# Side-chain replacements in a minibinder against a cupin domain-containing protein

The target is a cupin domain-containing protein from Pseudomonadota.

Target sequence: MLKQVRRIVTANDANGKSEVLLDGIADHTITVLTELWQTPAGKHDHNSPEDLARRSHGIEPPPGGTIFRFFQIAPESGSAHLSREERQQAAHDWFAAMGSAHLQPDTSRHETMHRSPTTDYIVLLSGQITLVLDKEERDLKPFDVVIQRGTNHAWVNRGTEDALLMSVLVDAEHEV

Starting binder sequence: GNKEFAEEIYERLLGGYVSVIYESEEEAKAAKKATEKELKKLNPKLKVFAVRAYGEFFLVVLR

All structures and effects on binding here are computed rather than measured, and may be mistaken.

## 1. Ile21Glu

Ile21, on the binder's first strand, has no lasting contact with the target. Glutamate here is predicted to strengthen binding and joins the baseline. It only grazes target Met1, while binder Arg52 loses its hydrogen bond to the target's Gly78 backbone. Perhaps a carboxylate suits the target's amino terminus, though the contacts are thin evidence.

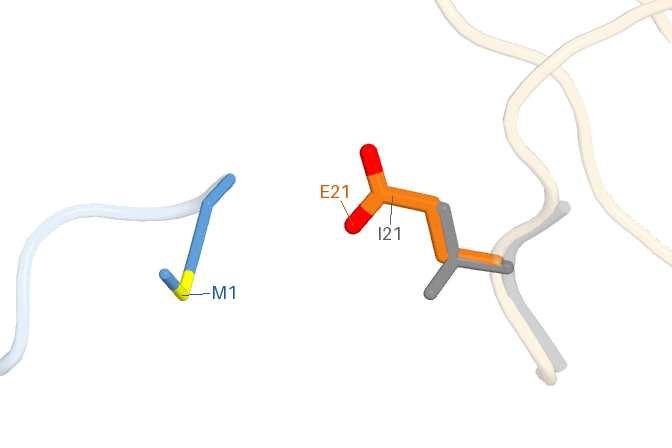
Ile21Glu near target Met1, with the old side chain gray, the new one orange and the target blue. Here and below, any dashes link polar atoms that lie close in one sampled model; the text follows the consensus of the predictions, so the two can differ.

## 2. Leu14Asp

Binder Leu14 sits in a loop, brushing target Arg54. With aspartate, predicted affinity is essentially unchanged, and the baseline stays. The contact remains marginal, probably too loose for the opposite charges to matter.

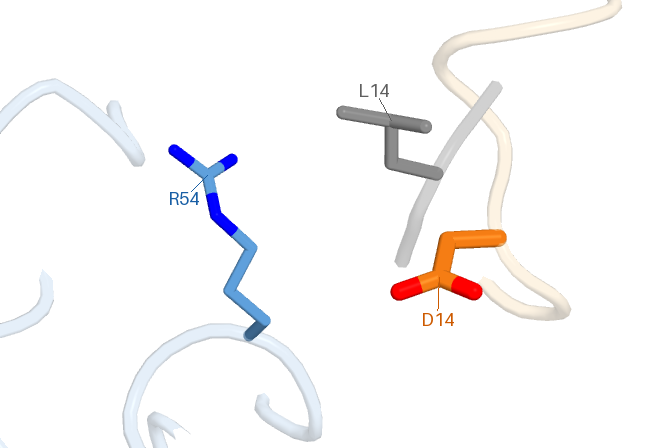
Leu14Asp beside target Arg54.

## 3. Glu21Phe, Tyr54Met and Glu56Val

Binder Glu21 grazes target Met1, and Glu56 lies near the like-charged target Asp162. Tyr54, in a binder loop, nestles against target Val32, Ile73, Trp94 and Thr112, with a main-chain hydrogen bond to Ala74. The variant ranks far lower. It cannot be placed reliably on the target, so contacts offer no explanation.

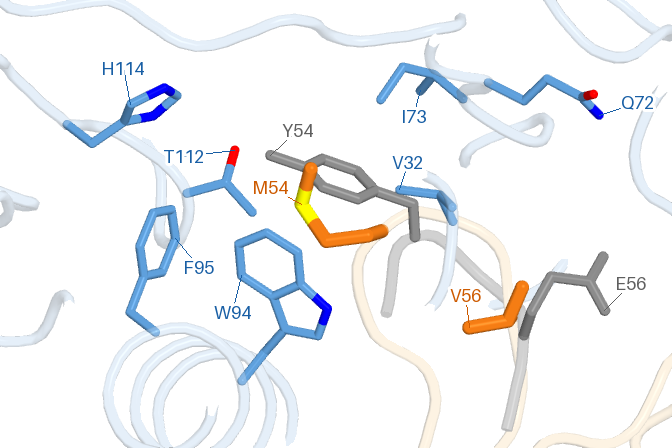
Tyr54Met and Glu56Val among target Val32, Gln72, Ile73, Trp94 and Thr112.

## 4. Glu21Val, Phe58Leu and Leu62Phe

Besides Glu21 near target Met1, this changes the binder's third strand, where Phe58 rests on target Thr31 and Val32, and Leu62 on target His57. Computed binding goes down sharply, and the binding mode is uncertain. Reshaping the strand may spoil its fit, but no single replacement can be blamed.

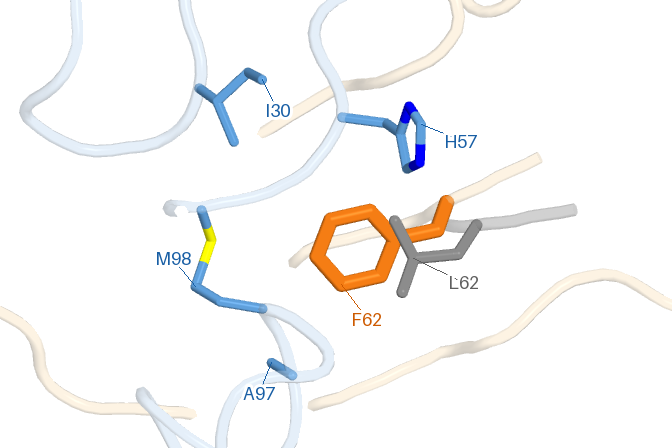
Leu62Phe with target Ile30, His57, Ala97 and Met98.

## 5. Phe49Lys, Arg52His and Tyr54Gly

On the binder's second strand, Phe49 meets target Ala97, and Arg52 lies across target Leu82 and Ala90. Tyr54 fills the site beside target Trp94. Together the replacements underperform in silico. Lysine still reaches Ala97, but histidine keeps only Ala90, and glycine merely skims target Ala74. Lost packing could be responsible, although the effects are not separable.

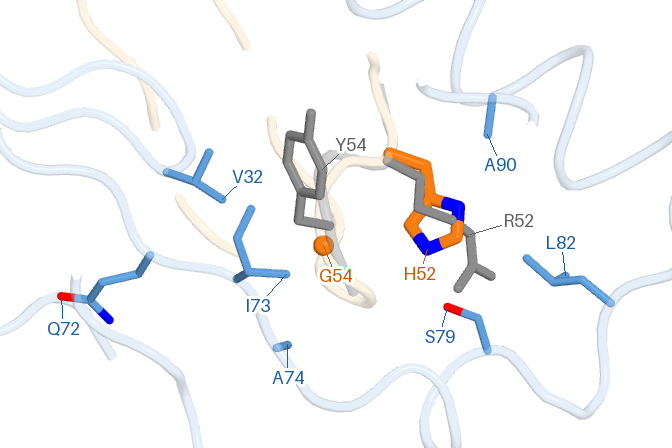
Tyr54Gly and Arg52His near target Val32, Ile73, Ala74, Leu82 and Ala90.

## 6. Arg52Lys

Binder Arg52, against target Leu82 and Ala90, now changes alone. Predicted affinity is lower. Lysine holds Leu82 but lets go of Ala90. Since the charge is conserved, arginine's reach or its flat guanidinium group probably matters in this setting.

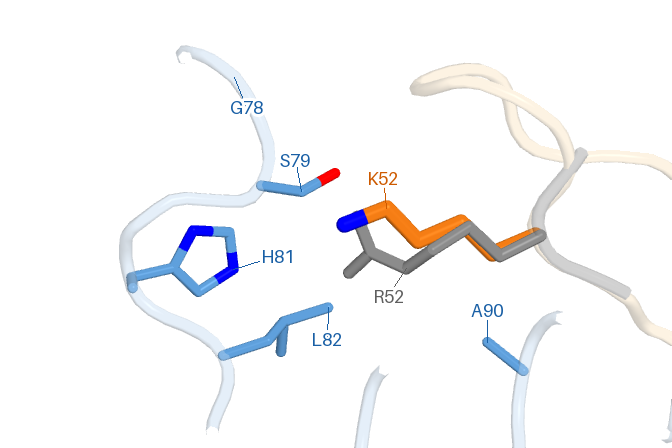
Arg52Lys beside target Ser79, His81, Leu82 and Ala90.

## 7. Ala53Tyr

Ala53, on the binder's second strand, touches target Trp94. The tyrosine variant ranks about level with the baseline and is not kept. Its ring adds target Val32, but binder Tyr54 loses both Val32 and Trp94 while gaining a hydrogen bond to the target's Trp155 backbone. The adjacent tyrosines seem to compete for one surface.

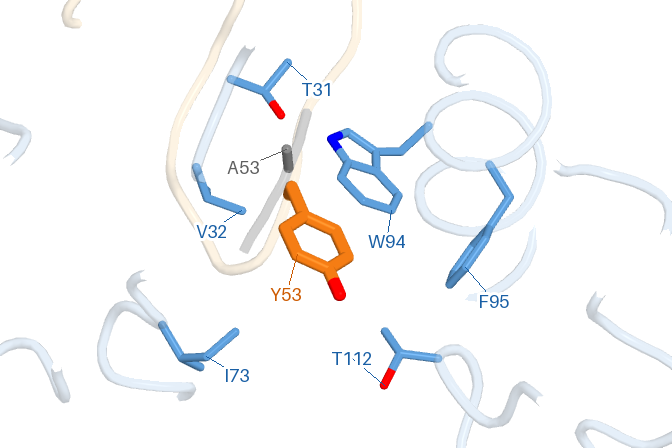
Ala53Tyr with target Thr31, Val32, Ile73 and Trp94.

## 8. Arg52Leu, Ala53Tyr and Gly55Met

Binder Arg52 contacts target Leu82 and Ala90, Ala53 meets target Trp94, and the loop residue Gly55 brushes target Ser79. This combination is predicted to weaken binding. No dependable complex emerges. Losing either the arginine or a flexible loop glycine might contribute.

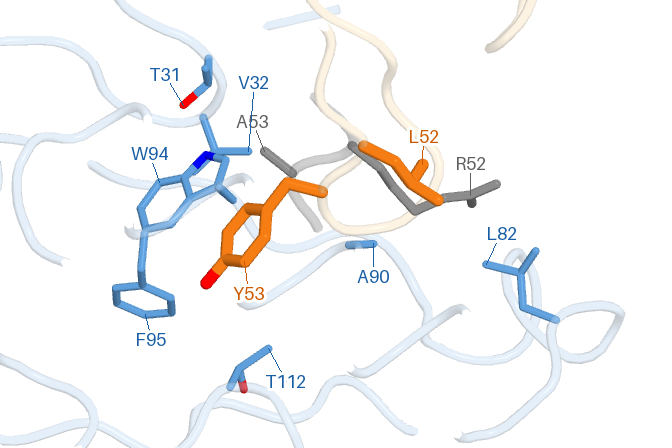
Arg52Leu and Ala53Tyr near target Val32, Leu82, Ala90 and Trp94.

## 9. Arg52Lys, Tyr54Gly and Val60Leu

Val60, on the binder's third strand, just reaches target Ile30, Thr31 and Ala97. It changes along with Arg52, on target Leu82 and Ala90, and Tyr54, beside target Trp94. The variant ranks lower. Lysine retains both partners, glycine keeps only the main-chain bond to target Ala74, and leucine settles on Thr31. These contacts do not reveal which replacement is costly.

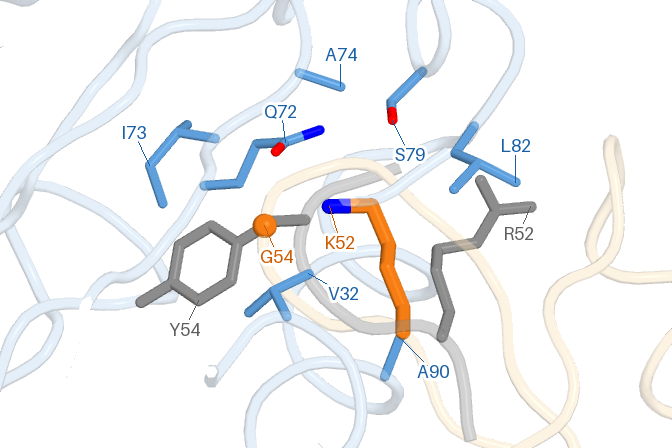
Tyr54Gly and Arg52Lys with target Val32, Ile73, Ala74, Leu82 and Ala90.

## 10. Tyr54Gly

Here the binder loses only the Tyr54 side chain, which sits among target Val32, Ile73, Trp94 and Thr112. Computed binding goes up, and Gly54 enters the baseline.

Glycine scarcely reaches target Ala74, and binder Phe58 loses Val32, while binder Tyr17 gains a hydrogen bond to target Glu35. Packing does not explain the gain; glycine may let the loop relax. The losses in variants 5 and 9 therefore probably involve the accompanying replacements.

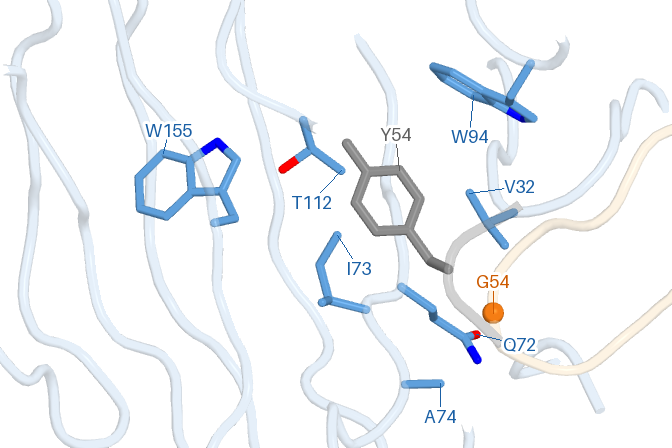
Tyr54Gly among target Val32, Ile73, Ala74, Trp94 and Thr112.

## 11. Val60Leu

In this baseline, binder Val60 rests against target Ala97. Leucine underperforms in silico. It contacts target Ile30 instead, binder Phe49 loses target Ala96, and binder Tyr17 trades its hydrogen bond with target Glu35 for one with the Thr29 backbone. The longer side chain may nudge the sheet into a less favorable position in this background.

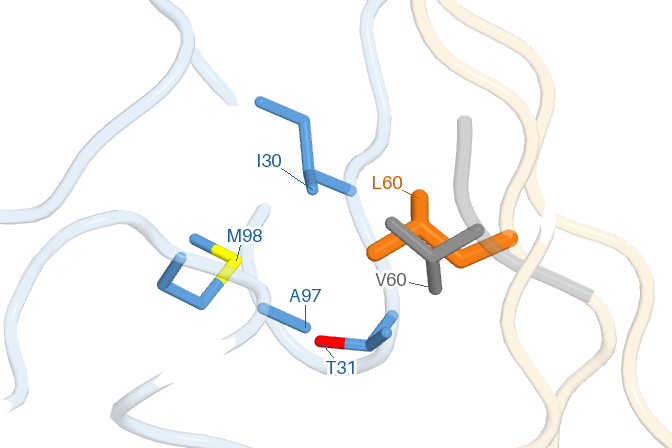
Val60Leu with target Ile30, Thr31, Ala97 and Met98.

## 12. Leu13Ile, Leu46Val and Arg52Asp

The binder's loop residues Leu13 and Leu46 make no persistent target contact, whereas Arg52 leans on target Leu82. Predicted affinity is lower for this set. Both loop positions stay off the interface, and aspartate touches target Ala90 instead of Leu82. Shortening residue 52 and reversing its charge is the likeliest cause, though effects within the binder cannot be excluded.

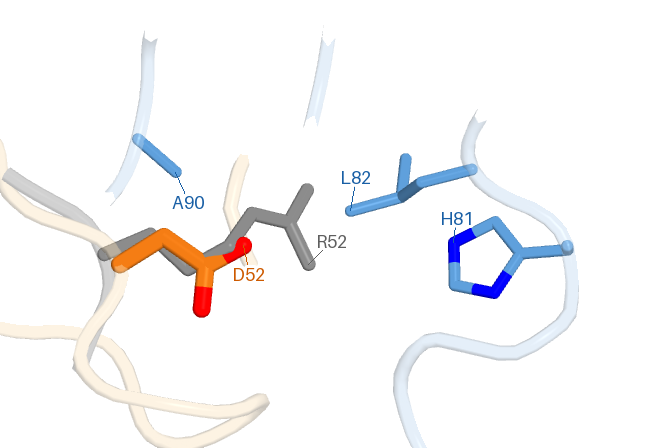
Arg52Asp near target His81, Leu82 and Ala90.

## 13. Arg52Lys

Lysine again replaces binder Arg52, this time alongside Gly54, where the arginine's only steady partner is target Leu82. Computed binding hardly moves, and arginine stays. Lysine skims target His81, Leu82 and Trp94, and binder Tyr17 picks up target Gly58. Unlike in variant 6, there is no contact with target Ala90 to lose, which may explain the tolerance.

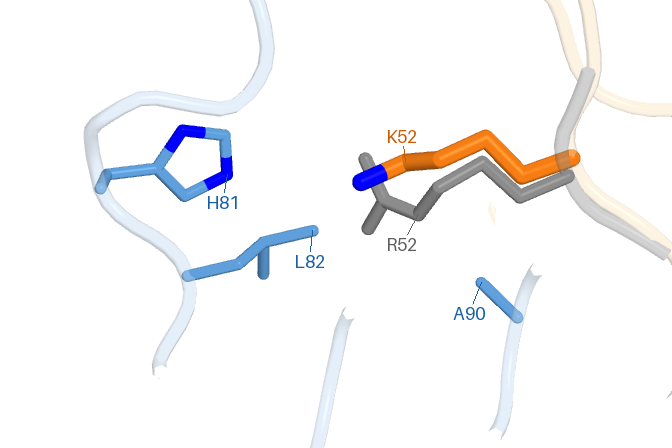
Arg52Lys with target His81, Leu82 and Ala90.

## 14. Glu56Tyr

Glu56, on the binder's third strand, has no stable partner here, though some earlier models put it near target Asp162. Tyrosine is predicted to strengthen binding and is carried forward.

It lies against target Met1, Leu2, Val32, Gln72, Ile73 and Ala74, and hydrogen-bonds to Gln72 and Asp162. Binder Glu21 now engages target Met1 and the Leu2 backbone, and binder Arg52 bonds to target Ser79. The ring probably fills unused surface while offering the aspartate a hydrogen-bond donor in place of a like charge.

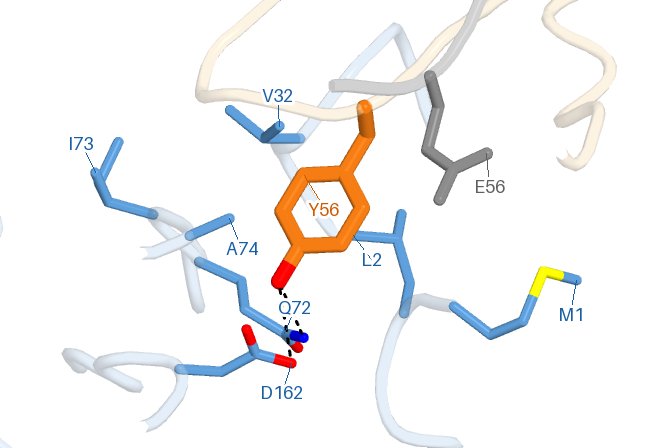
Glu56Tyr among target Met1, Leu2, Val32, Gln72, Ile73, Ala74 and Asp162.

## 15. Glu21Leu

Binder Glu21 now sits against target Met1 and hydrogen-bonds to the Leu2 backbone. With leucine, the design ranks lower. Both contacts become glancing, and binder Tyr56 loses target Ile73. Leucine's side chain, like the original isoleucine's, cannot accept a hydrogen bond, which suggests a preference for polarity here.

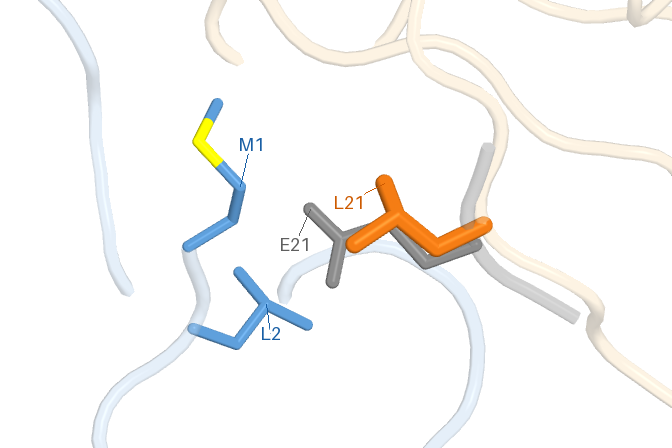
Glu21Leu beside target Met1 and Leu2.

## 16. Arg52Leu

Binder Arg52 spans target Leu82 and Ala90 and hydrogen-bonds to Ser79. Predicted affinity is far lower with leucine. Only the Ala90 contact survives, and binder Tyr56 loses target Met1. The site appears to need length and a polar tip, which lysine partly supplies and leucine does not.

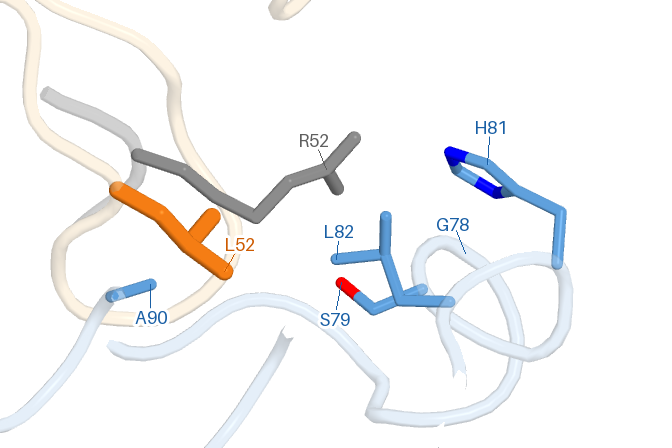
Arg52Leu near target Ser79, His81, Leu82 and Ala90.

## 17. Ala53Ser, Phe58Pro and Leu62Val

Binder Ala53 touches target Thr31 and Trp94, Phe58 covers target Leu2, Thr31 and Val32, and Leu62 grazes target Ala97. Computed binding goes down steeply, leaving no trustworthy arrangement to inspect. Proline is a plausible culprit, since it removes both an aromatic ring and a strand's backbone hydrogen-bond donor, but it is not tested alone.

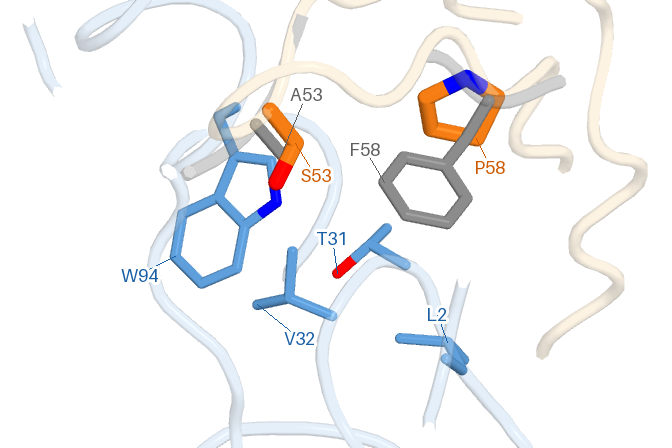
Ala53Ser and Phe58Pro with target Leu2, Thr31, Val32 and Trp94.

## 18. Gly54Tyr, Val60Leu and Leu62Arg

Binder Gly54 makes a main-chain hydrogen bond with target Ala74, while Val60 rests on target Ala97 and Leu62 brushes it. The variant outperforms the baseline in silico, and all three replacements are kept.

Tyr54 retains the main-chain bond and recovers target Val32, Ile73, Trp94 and Thr112. Leu60 bridges target Thr31 and Ala97, and Arg62 hydrogen-bonds to the Ala97 backbone. Further hydrogen bonds reach the target's main chain from binder Tyr17, at His57 and Met98, and from binder Ser19, at Thr29.

Arginine may suit an exposed carbonyl near the end of the target helix. Earlier single replacements favor glycine at 54 and valine at 60, so the gain could come from Arg62 or from the changed context, which now includes Tyr56.

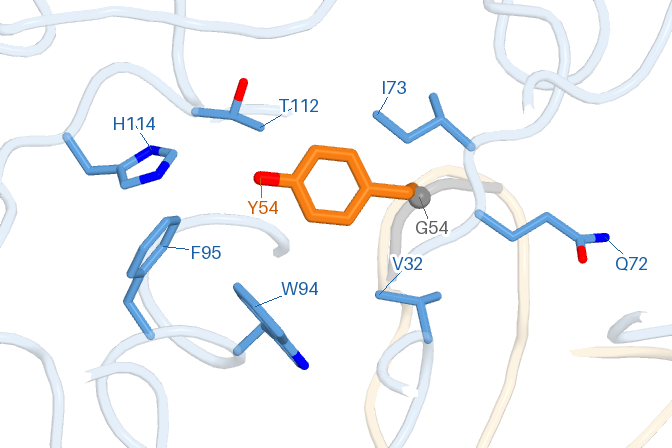
Gly54Tyr among target Val32, Ile73, Trp94 and Thr112.

## The final design and what the target favors

Variant 18 is the best overall, with predicted affinity far higher than at the start. It carries Ile21Glu, Glu56Tyr, Val60Leu and Leu62Arg, with position 54 back at tyrosine, and its interface is modelled with confidence.

Final binder sequence: GNKEFAEEIYERLLGGYVSVEYESEEEAKAAKKATEKELKKLNPKLKVFAVRAYGYFFLLVRR

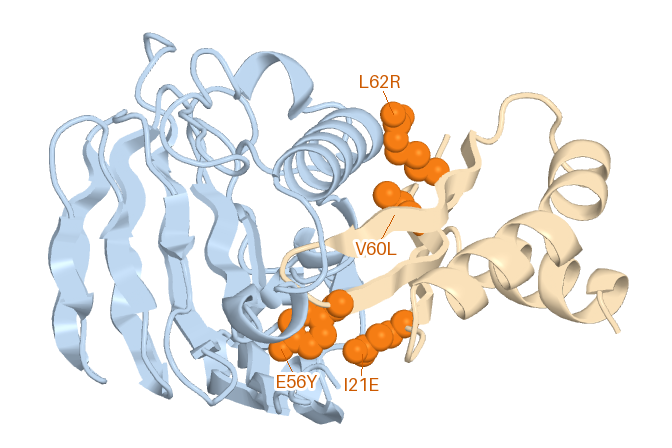
The final complex, with the target pale blue, the binder pale orange and side chains that differ from the start as orange spheres.

The predictions favor a binder sheet with a largely nonpolar center. Phe49 and Leu60 meet target Ala97, Val51 and Ala53 meet target Trp94, and Phe58 covers target Leu2, Thr31 and Val32. Around this center, binder Tyr17, Ser19 and Arg62 hydrogen-bond to the target's backbone, although their individual contributions are untested.

The clearest computed preferences are for glutamate at binder position 21, by the target's amino terminus; tyrosine at 56, facing target Gln72 and Asp162; and a long, basic arginine at 52, across target Leu82 and Ala90. Positions 54 and 60 seem to depend on context: glycine and valine do better in single comparisons, yet tyrosine and leucine appear in the top design.

The predictions argue against aliphatic residues at 21, short side chains at 52 and, less certainly, replacing Phe58. Extra bulk at 53 and an acid at 14 bring no predicted benefit.